An asparagine in a helix, flanked by a leucine and a pair of glutamates, is the most distinctive residue of this site on a phage protein. The binder is a nanobody, numbered sequentially along its chain, as is the target. Its structures and binding effects are all computed, and however plausible they look, none has been measured.

The target sequence: MSNLKTYVEVHFGGKQRLLKYDVNSACDLEDHFGKGVPAILNEEQIGFRLCRGFYWAGLKWKEHGLTIQRVGLMLNKEIQEEGKTIMDMMEPVMDALKKSRLLNAPKDEFDEQDAVGNEEEPDEDSEVTPN

The starting nanobody: QVQLQESGGGLVQTGGSLRLSCKASGRSISRYNVAWSRQAPGKQREFVASIPRSDDSTYYSGSVKGRFTVSRDNAKETVYLQMNDLKPEDSAVYYCAANRGVHVGRFIQLYDYWGRGTQVTVSS

The two are predicted to dock like this:
Amino acid sequence: MSNLKTYVEVHFGGKQRLLKYDVNSACDLEDHFGKGVPAILNEEQIGFRLCRGFYWAGLKWKEHGLTIQRVGLMLNKEIQEEGKTIMDMMEPVMDALKKSRLLNAPKDEFDEQDAVGNEEEPDEDSEVTPN
Amino acid sequence: QVQLQESGGGLVQTGGSLRLSCKASGRSISRYNVAWSRQAPGKQREFVASIPRSDDSTYYSGSVKGRFTVSRDNAKETVYLQMNDLKPEDSAVYYCAANRGVHVGRFIQLYDYWGRGTQVTVSS
């Protein structure tokens, strides 16, 4: 049930890959960064180490044996060959984190414009306006 | 559900100040982490500032740190953004956003509820 389209398709390192976060990904991030995921997200500066770590943790569920250095090479391709910025690269990461529901409380019981817990494919874009 | 309404935008000269308000209705703002974001024409929406529901910590983008202050007044159901020393590059529509989960800081895609925005225009 929790796996019903909880991943994001992303072009990364020259091909389409599946980015997903679950409890194991969160633990991998915490081991890698030495602090809890909320603290990781609240660092003042988004940089290369943060972005590489999130892609590594988010791709491992499908790509076993993936090393952080290999992810670095893939990220380099996106930045140097495809002209993307670190902020561009963090967009699919944030989408996948949103789909994971790891960081969000359940929606208010009065919130009728969204699906329960955002378990469904979010065709609603990240730019939200109140209705 | 919580509804958010921004106010306090307007036209101001470079070096001036404005205070934006984000008023919550439907649910108490005290239950929410709140962030401010902004979007200039032709640009992506960007993080400005945030304040968690549970403590007095505040977080700022580098471009506004030292000039802007976010604060919370739960009794008035309002979060404020005090903007000082305004520059032309601060011109944008400013949005407030909220979520009840983990404070997600600058990652504005993770906020669930959004206001309609208020225009801030800084003239030379």

That asparagine is the target's Asn42. The nanobody's CDR3 loop lies against it and the nearby Pro38, Leu41, Ile46, Met94 and Leu103, while CDR1 reaches the target's Asp108. Each round mutates the working design, the best nanobody so far. Mutated residues always belong to the binder, and the residues they touch belong to the target.

The first round changes valine 104 to asparagine in CDR3, where the valine grazes Leu41 and Asn42. The modelled interaction gets weaker, so valine stays. The asparagine only brushes Asn42, the binder shifts, and its Leu110 leaves Met94. A polar amide probably makes a poor neighbour for the target's leucine.

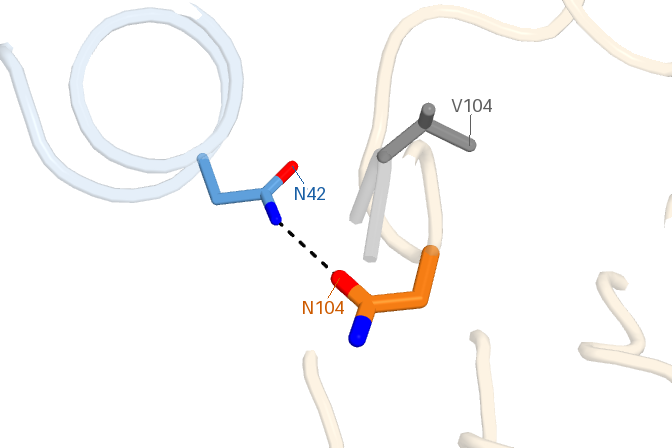
Valine 104 to asparagine beside the target's Asn42, with the old side chain in gray, the new in orange and the target in blue. Throughout, dashed lines are the polar contacts of just the one model drawn; the discussion ignores those that don't recur across predictions.

Round two combines valine 102 to leucine with glutamine 109 to glutamate, both in CDR3. Val102 packs against Pro38 and Leu103, with a backbone hydrogen bond to the latter, while Gln109 rests on Met94 and hydrogen-bonds to Glu91 and Asp95. Predicted affinity hardly changes, and neither mutation is kept. Leucine holds Leu103 but leaves Pro38. Glutamate, unable to donate hydrogen bonds to the two acids, retains only Met94. New bonds in the shifted pose may offset the losses.

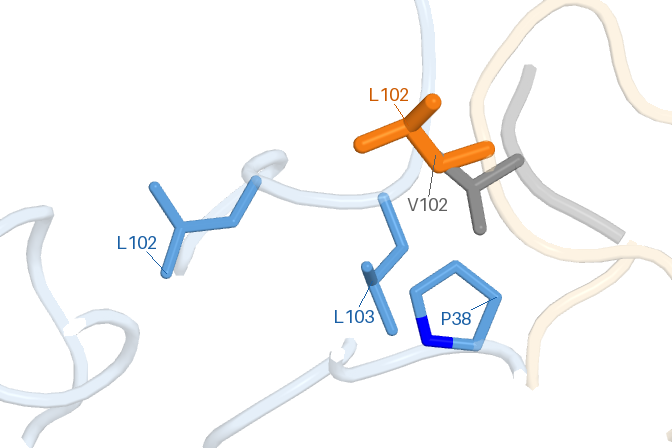
Valine 102 to leucine, with the target's Pro38, Leu102 and Leu103.

Next come arginine 31 to tyrosine in CDR1 and glycine 105 to phenylalanine in CDR3. The arginine has no lasting contact, and the glycine's backbone bonds to Asn42. The modelled interaction gets stronger, and both enter the working design. Tyr31 also stays clear of the target, whereas Phe105 keeps the backbone bond and leans on Asn42. In the shifted pose, the binder's Arg106 gains bonds to the backbone of Leu41 and Asn42. A closer fit here may explain the gain, though neither mutation is tested alone.

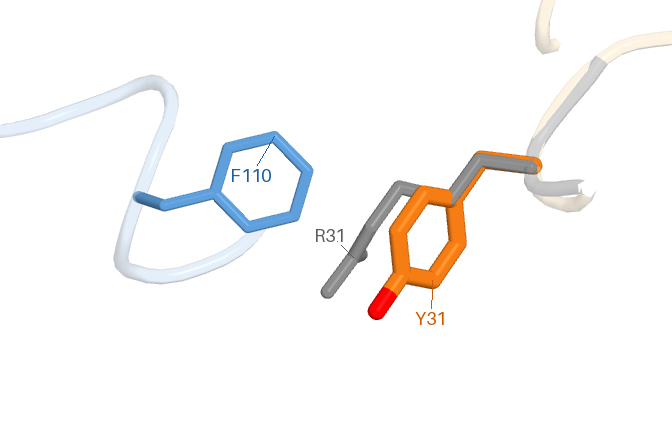
Arginine 31 to tyrosine near the target's Phe110, with the old binder laid onto the new pose.

Round four tries phenylalanine 105 to threonine and phenylalanine 107 to isoleucine. The first ring lies on Asn42, and the second against Leu41, Ile46 and Met94. The pair is expected to reduce affinity sharply and is discarded. No reliable pose emerges, so the new contacts are unknown. Isoleucine may be too small to span that hydrophobic patch, but threonine could share the blame.

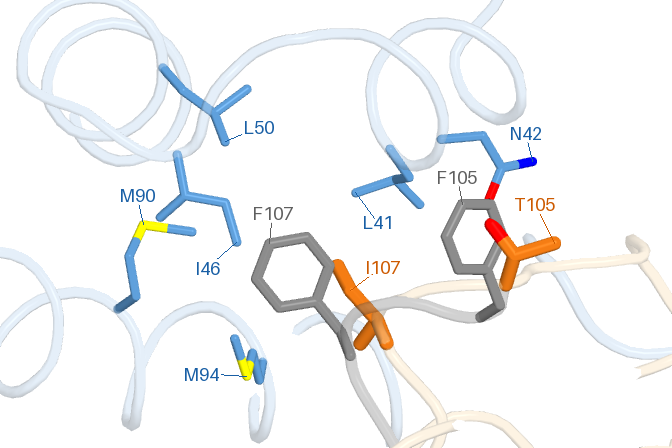
Phenylalanine 107 to isoleucine and phenylalanine 105 to threonine, with the target's Leu41, Asn42, Ile46 and Met94.

In round five, valine 102 to isoleucine accompanies arginine 106 to tyrosine. Val102 touches Pro38 and Leu103. Arg106, in CDR3, hydrogen-bonds to the backbone of Leu41, Asn42 and Glu44 and lies against Asn42 and Ile46. The modelled interaction weakens, and the working design stands. Isoleucine reproduces the valine's contacts, but tyrosine keeps only Ile46. The likely cost is the arginine's guanidinium, a group well suited to bonding with backbone carbonyls.

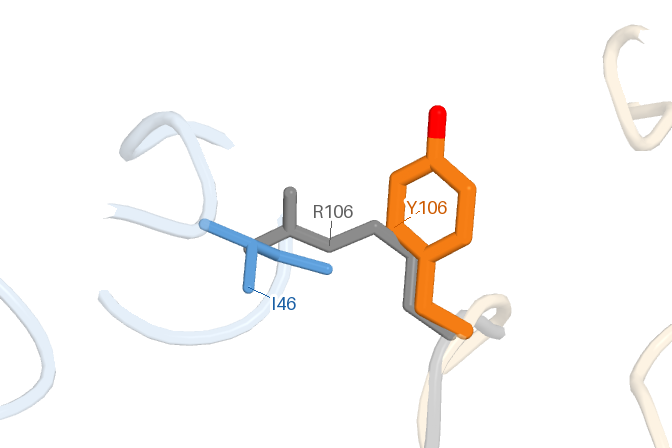
Arginine 106 to tyrosine by the target's Ile46, with the old binder laid onto the new pose.

Round six pairs tyrosine 31 to glycine, at a position without steady contact, with arginine 106 to serine, at the residue that holds the backbone around Asn42. A large drop in affinity is predicted, and both are set aside. Gly31 touches nothing consistently, and Ser106 merely grazes Leu41 and Asn42. Serine is presumably too short to make the arginine's bonds.

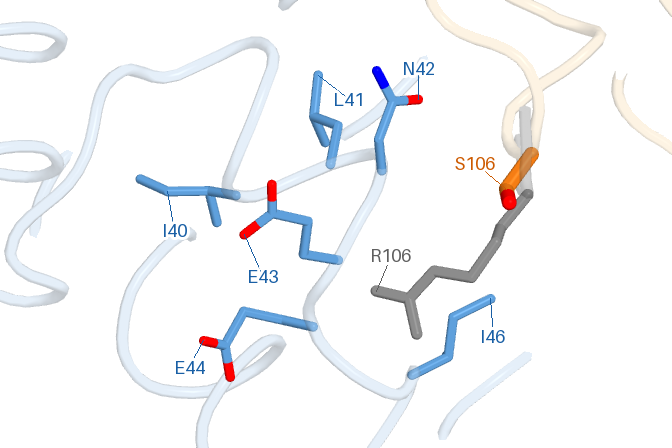
Arginine 106 to serine, with the target's Ile40 through Glu44 and Ile46.

Round seven makes glycine 26 to isoleucine in CDR1, along with valine 102 to leucine. The glycine has no steady partner, and the valine sits on Pro38 and Leu103. Together the mutations are expected to enhance affinity, and they are carried forward. Ile26 brushes Phe110 and Gln113, Leu102 keeps Pro38 and the backbone bond to Leu103, and the binder's Arg100 gains a bond to the backbone of Pro106. These modest changes do not reveal which mutation helps.

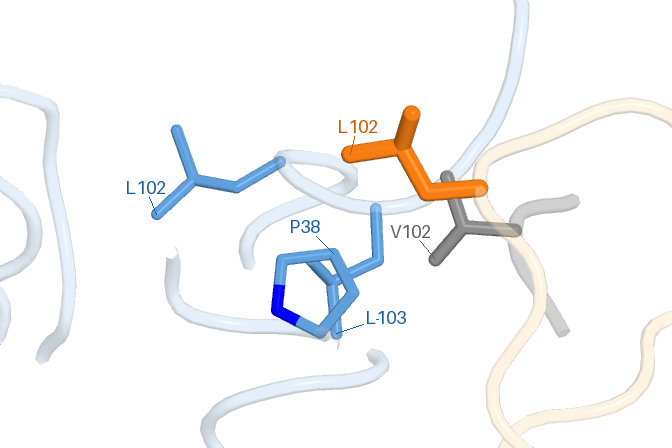
Valine 102 to leucine, shown against the target's Pro38, Leu102 and Leu103.

The eighth round brings leucine 102 to phenylalanine and arginine 106 to lysine. The leucine contacts Pro38 and the Leu103 backbone, and the arginine bonds to the backbone of Leu41, Asn42 and Glu44. The modelled interaction is about as strong as before, so nothing is adopted. Phenylalanine adds packing on Leu103. Lysine lets go of Leu41 and Ile46 but still bonds to Asn42 and Glu44, suggesting that another long, positive donor can do much of arginine's job.

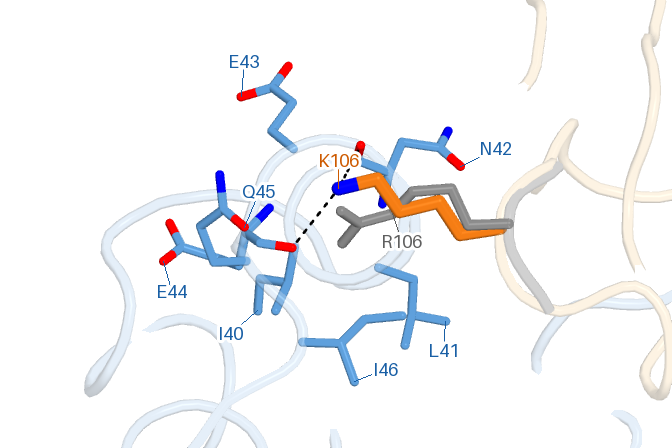
Arginine 106 to lysine beside the target's stretch from Ile40 to Ile46.

Round nine changes valine 104 to leucine and glutamine 109 to glutamate. The valine now packs against Pro38 and Leu41, while the glutamine lies on Met94 and bonds through its backbone to Lys98. The pair is expected to reduce affinity and is dropped. Leucine keeps only Leu41, and glutamate only Met94. The larger side chain may fit less snugly, or the added charge may sit badly near the target's Glu91 and Asp95.

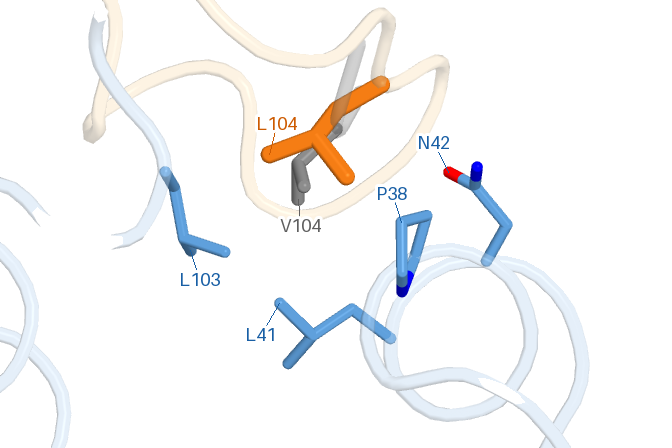
Valine 104 to leucine among the target's Pro38, Leu41, Asn42 and Leu103.

Round ten takes isoleucine 26 to glycine and arginine 106 to phenylalanine. The isoleucine lightly touches Phe110 and Gln113, and the arginine holds the backbone around Asn42. The modelled interaction gets much weaker, leaving the working design as it was. Gly26 loses contact, and Phe106 rests on Ile46 alone as the binder shifts. The ring cannot donate the arginine's hydrogen bonds, which probably accounts for much of the loss.

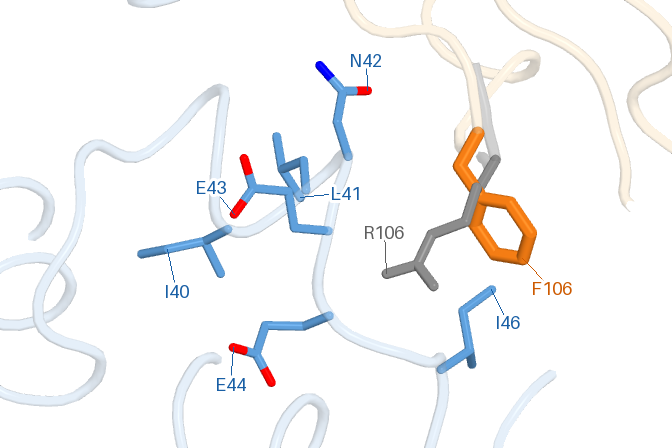
Arginine 106 to phenylalanine, with the target's Leu41, Asn42, Glu44 and Ile46.

In round eleven, arginine 27 to glycine in CDR1 comes with phenylalanine 107 to tyrosine. Arg27 forms a salt bridge with Asp108 and packs against Phe110, while Phe107 covers Leu41, Ile46 and Met94. Predicted affinity falls steeply, and neither is retained. Glycine gives up the arginine's contacts, tyrosine keeps the ring's, and the binder's Arg106 slips off Asn42. Either the missing salt bridge or a hydroxyl in a hydrophobic patch could be responsible.

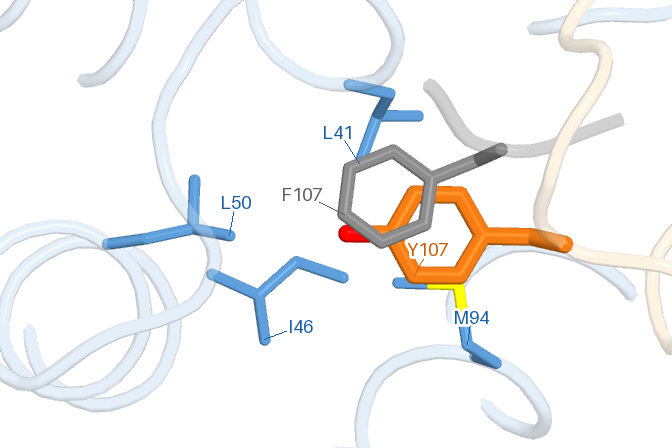
Phenylalanine 107 to tyrosine against the target's Leu41, Ile46, Leu50 and Met94.

Round twelve introduces asparagine 33 to aspartate in CDR1 and glycine 101 to tyrosine in CDR3. The asparagine has no regular contact, and the glycine skims Leu103, Asn104 and Ala105. The modelled interaction strengthens, and both join the working design. Asp33 stays off the target, and Tyr101 only grazes Asn104, Ala105 and Pro106, so their own contacts explain little. The benefit may come from the shifted pose, which brings the binder's Tyr59 onto Asn42, His103 onto Pro38 and Val104 onto Leu103.

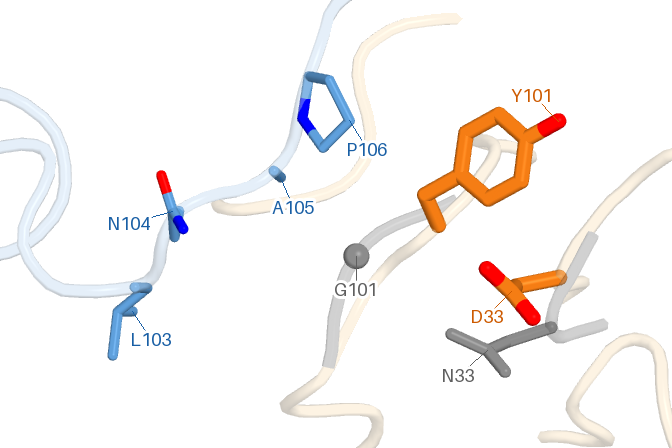
Glycine 101 to tyrosine and asparagine 33 to aspartate, with the target's Leu103 through Pro106.

Round thirteen tests phenylalanine 105 to threonine and arginine 106 to histidine. Both original residues bond to Asn42, and the arginine also reaches Leu41, Glu44 and Ile46. This combination is expected to reduce affinity greatly and is left behind. Thr105 has no steady partner, and His106 ends up against Met87. Shorter and mostly uncharged, histidine seems unable to hold the loop where arginine does, though threonine may contribute.

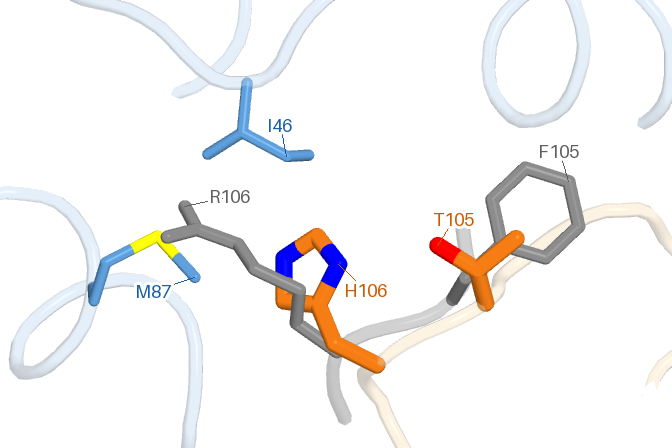
Arginine 106 to histidine and phenylalanine 105 to threonine, with the target's Ile46 and Met87 and the old binder laid onto the new pose.

Round fourteen makes phenylalanine 107 to aspartate and leucine 110 to asparagine, both in CDR3. Phe107 packs against Leu41, Ile46, Met90 and Met94, and Leu110 against Met94, Lys98 and Leu103. The modelled interaction becomes far weaker, and the pair is rejected. The complex has no dependable pose. Burying small polar groups on this oily surface would probably cost them their water without supplying new partners.

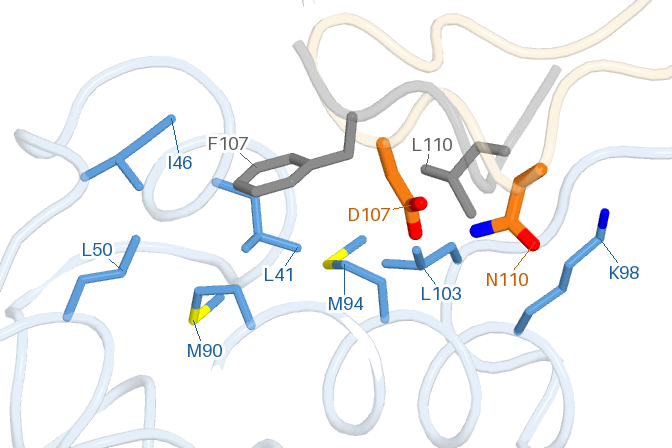
Phenylalanine 107 to aspartate and leucine 110 to asparagine near the target's Leu41, Ile46, Met94 and Leu103, with the variant laid onto the earlier pose.

Round fifteen has one mutation, histidine 103 to threonine in CDR3. The histidine rests on Pro38 and bonds through its backbone to Asn42. The change is expected to enhance affinity, and threonine is kept. It preserves both contacts and adds a hydrogen bond to the backbone of the target's Leu103, while the binder's Tyr101 settles against Lys107 and Asp111. A compact side chain with a hydroxyl appears to suit this gap.

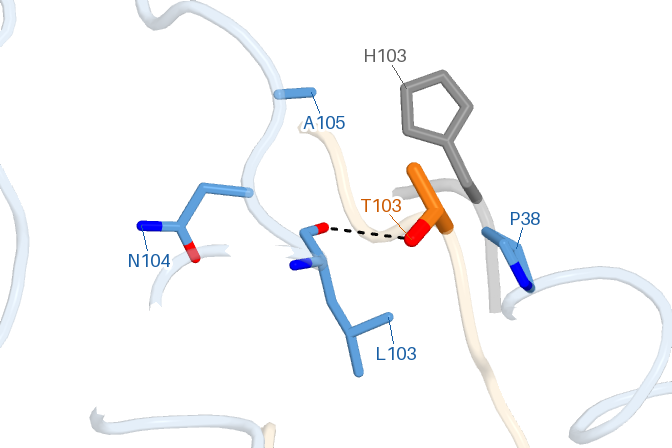
Histidine 103 to threonine, with the target's Pro38, Leu103, Asn104 and Ala105.

Round sixteen changes only arginine 106 to leucine, at the residue bonding to the backbone of Leu41, Asn42 and Glu44. The modelled interaction gets much weaker, so arginine remains. Leucine finds no lasting contact, and in the shifted pose the binder's Tyr59 leaves Asn42 and its Arg100 loses a salt bridge with Asp111. Here the loss belongs to position 106 alone, whose hydrogen bonds seem to steady the wider interface.

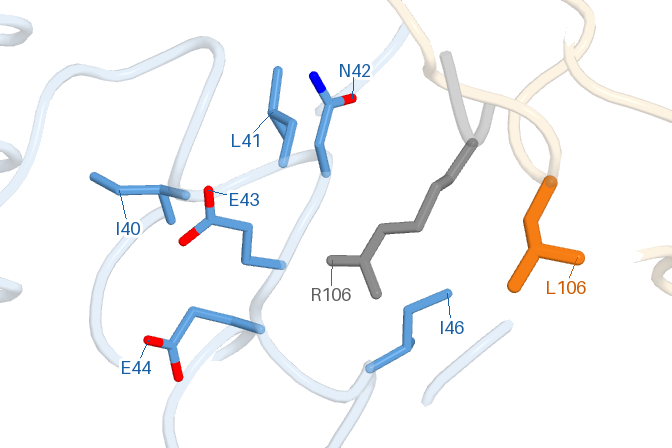
Arginine 106 to leucine alongside the target's Ile40 through Glu44 and Ile46.

Round seventeen combines arginine 106 to threonine with leucine 110 to arginine. Arg106 holds the backbone around Asn42, and Leu110 lies among Met94, Lys98 and Leu103. Affinity is expected to drop sharply, and the working design is unchanged. No trustworthy pose is found. Threonine probably lacks the reach needed at 106, and arginine at 110 would bring positive charge beside the target's Lys98.

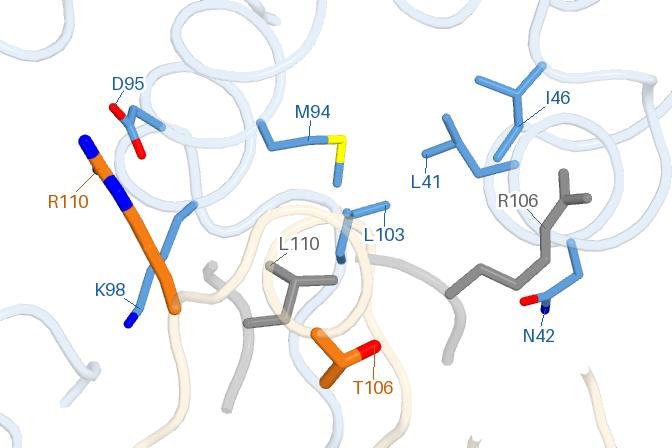
Leucine 110 to arginine and arginine 106 to threonine near the target's Asn42, Met94, Lys98 and Leu103, with the variant laid onto the earlier pose.

Round eighteen tries tyrosine 59 to serine in CDR2 and tyrosine 113 to leucine in CDR3. Tyr59 leans on Asn42, while Tyr113 has no steady contact at this stage. The modelled interaction weakens greatly, and both tyrosines stay. Neither replacement holds the target, and the binder's Arg106 loses its bond to the Asn42 backbone. Removing the ring from Asn42 is a plausible cause, although Tyr113 may also support the loop's shape.

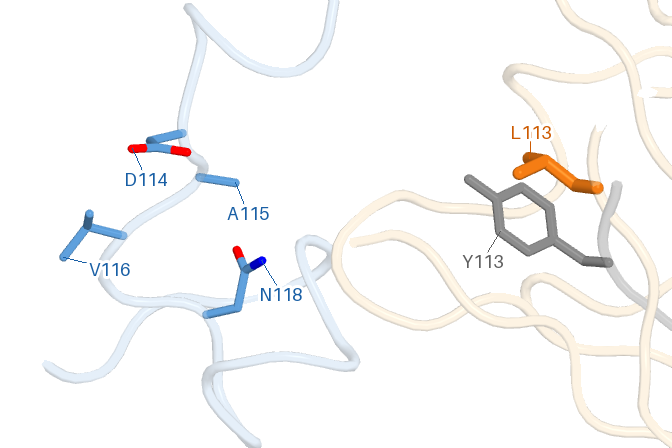
Tyrosine 113 to leucine, with the target's Asp114, Ala115, Val116 and Asn118.

The best design overall comes from round fifteen and carries Ile26, Tyr31, Asp33, Tyr101, Leu102, Thr103 and Phe105. Its interface is predicted with confidence, and its modelled interaction is far stronger than that of the starting nanobody.

The final sequence: QVQLQESGGGLVQTGGSLRLSCKASIRSISYYDVAWSRQAPGKQREFVASIPRSDDSTYYSGSVKGRFTVSRDNAKETVYLQMNDLKPEDSAVYYCAANRYLTVFRFIQLYDYWGRGTQVTVSS

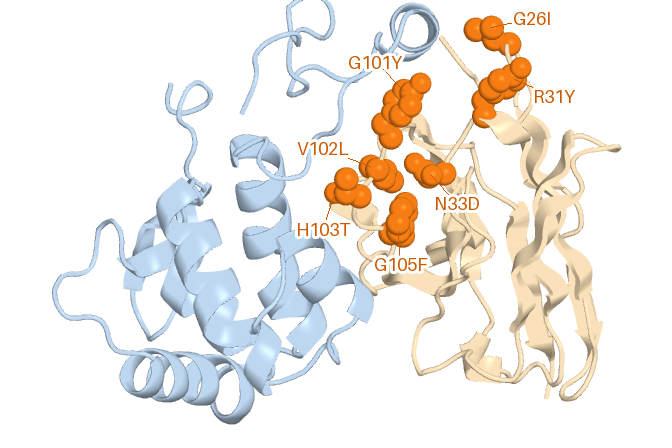
The final complex, with the target in pale blue, the binder in pale orange and the side chains that differ from the start as orange spheres.

For this target, the predictions favor above all a long, positive hydrogen-bond donor at binder position 106, facing the backbone of Leu41, Asn42 and Glu44. Arginine serves, and lysine appears tolerable in the one pairing tried. Every variant with a short, aliphatic or aromatic residue there has lower predicted affinity.

They also favor hydrophobic cover beside it: phenylalanine at 107 on Leu41, Ile46, Met90 and Met94, leucine at 110 on Met94, Lys98 and Leu103, and valine at 104 on Pro38, Leu41 and Leu103. Position 103 prefers threonine to histidine, while 102 seems to accept several hydrophobic side chains. On evidence from paired mutations, Tyr59 and Phe105 are worth keeping near the target's Asn42, as are Arg27 and Tyr101 near its stretch from Lys107 to Asp111. The changes to avoid are polar or charged groups at 104, 107 and 110, and anything that strips position 106 of its backbone bonds.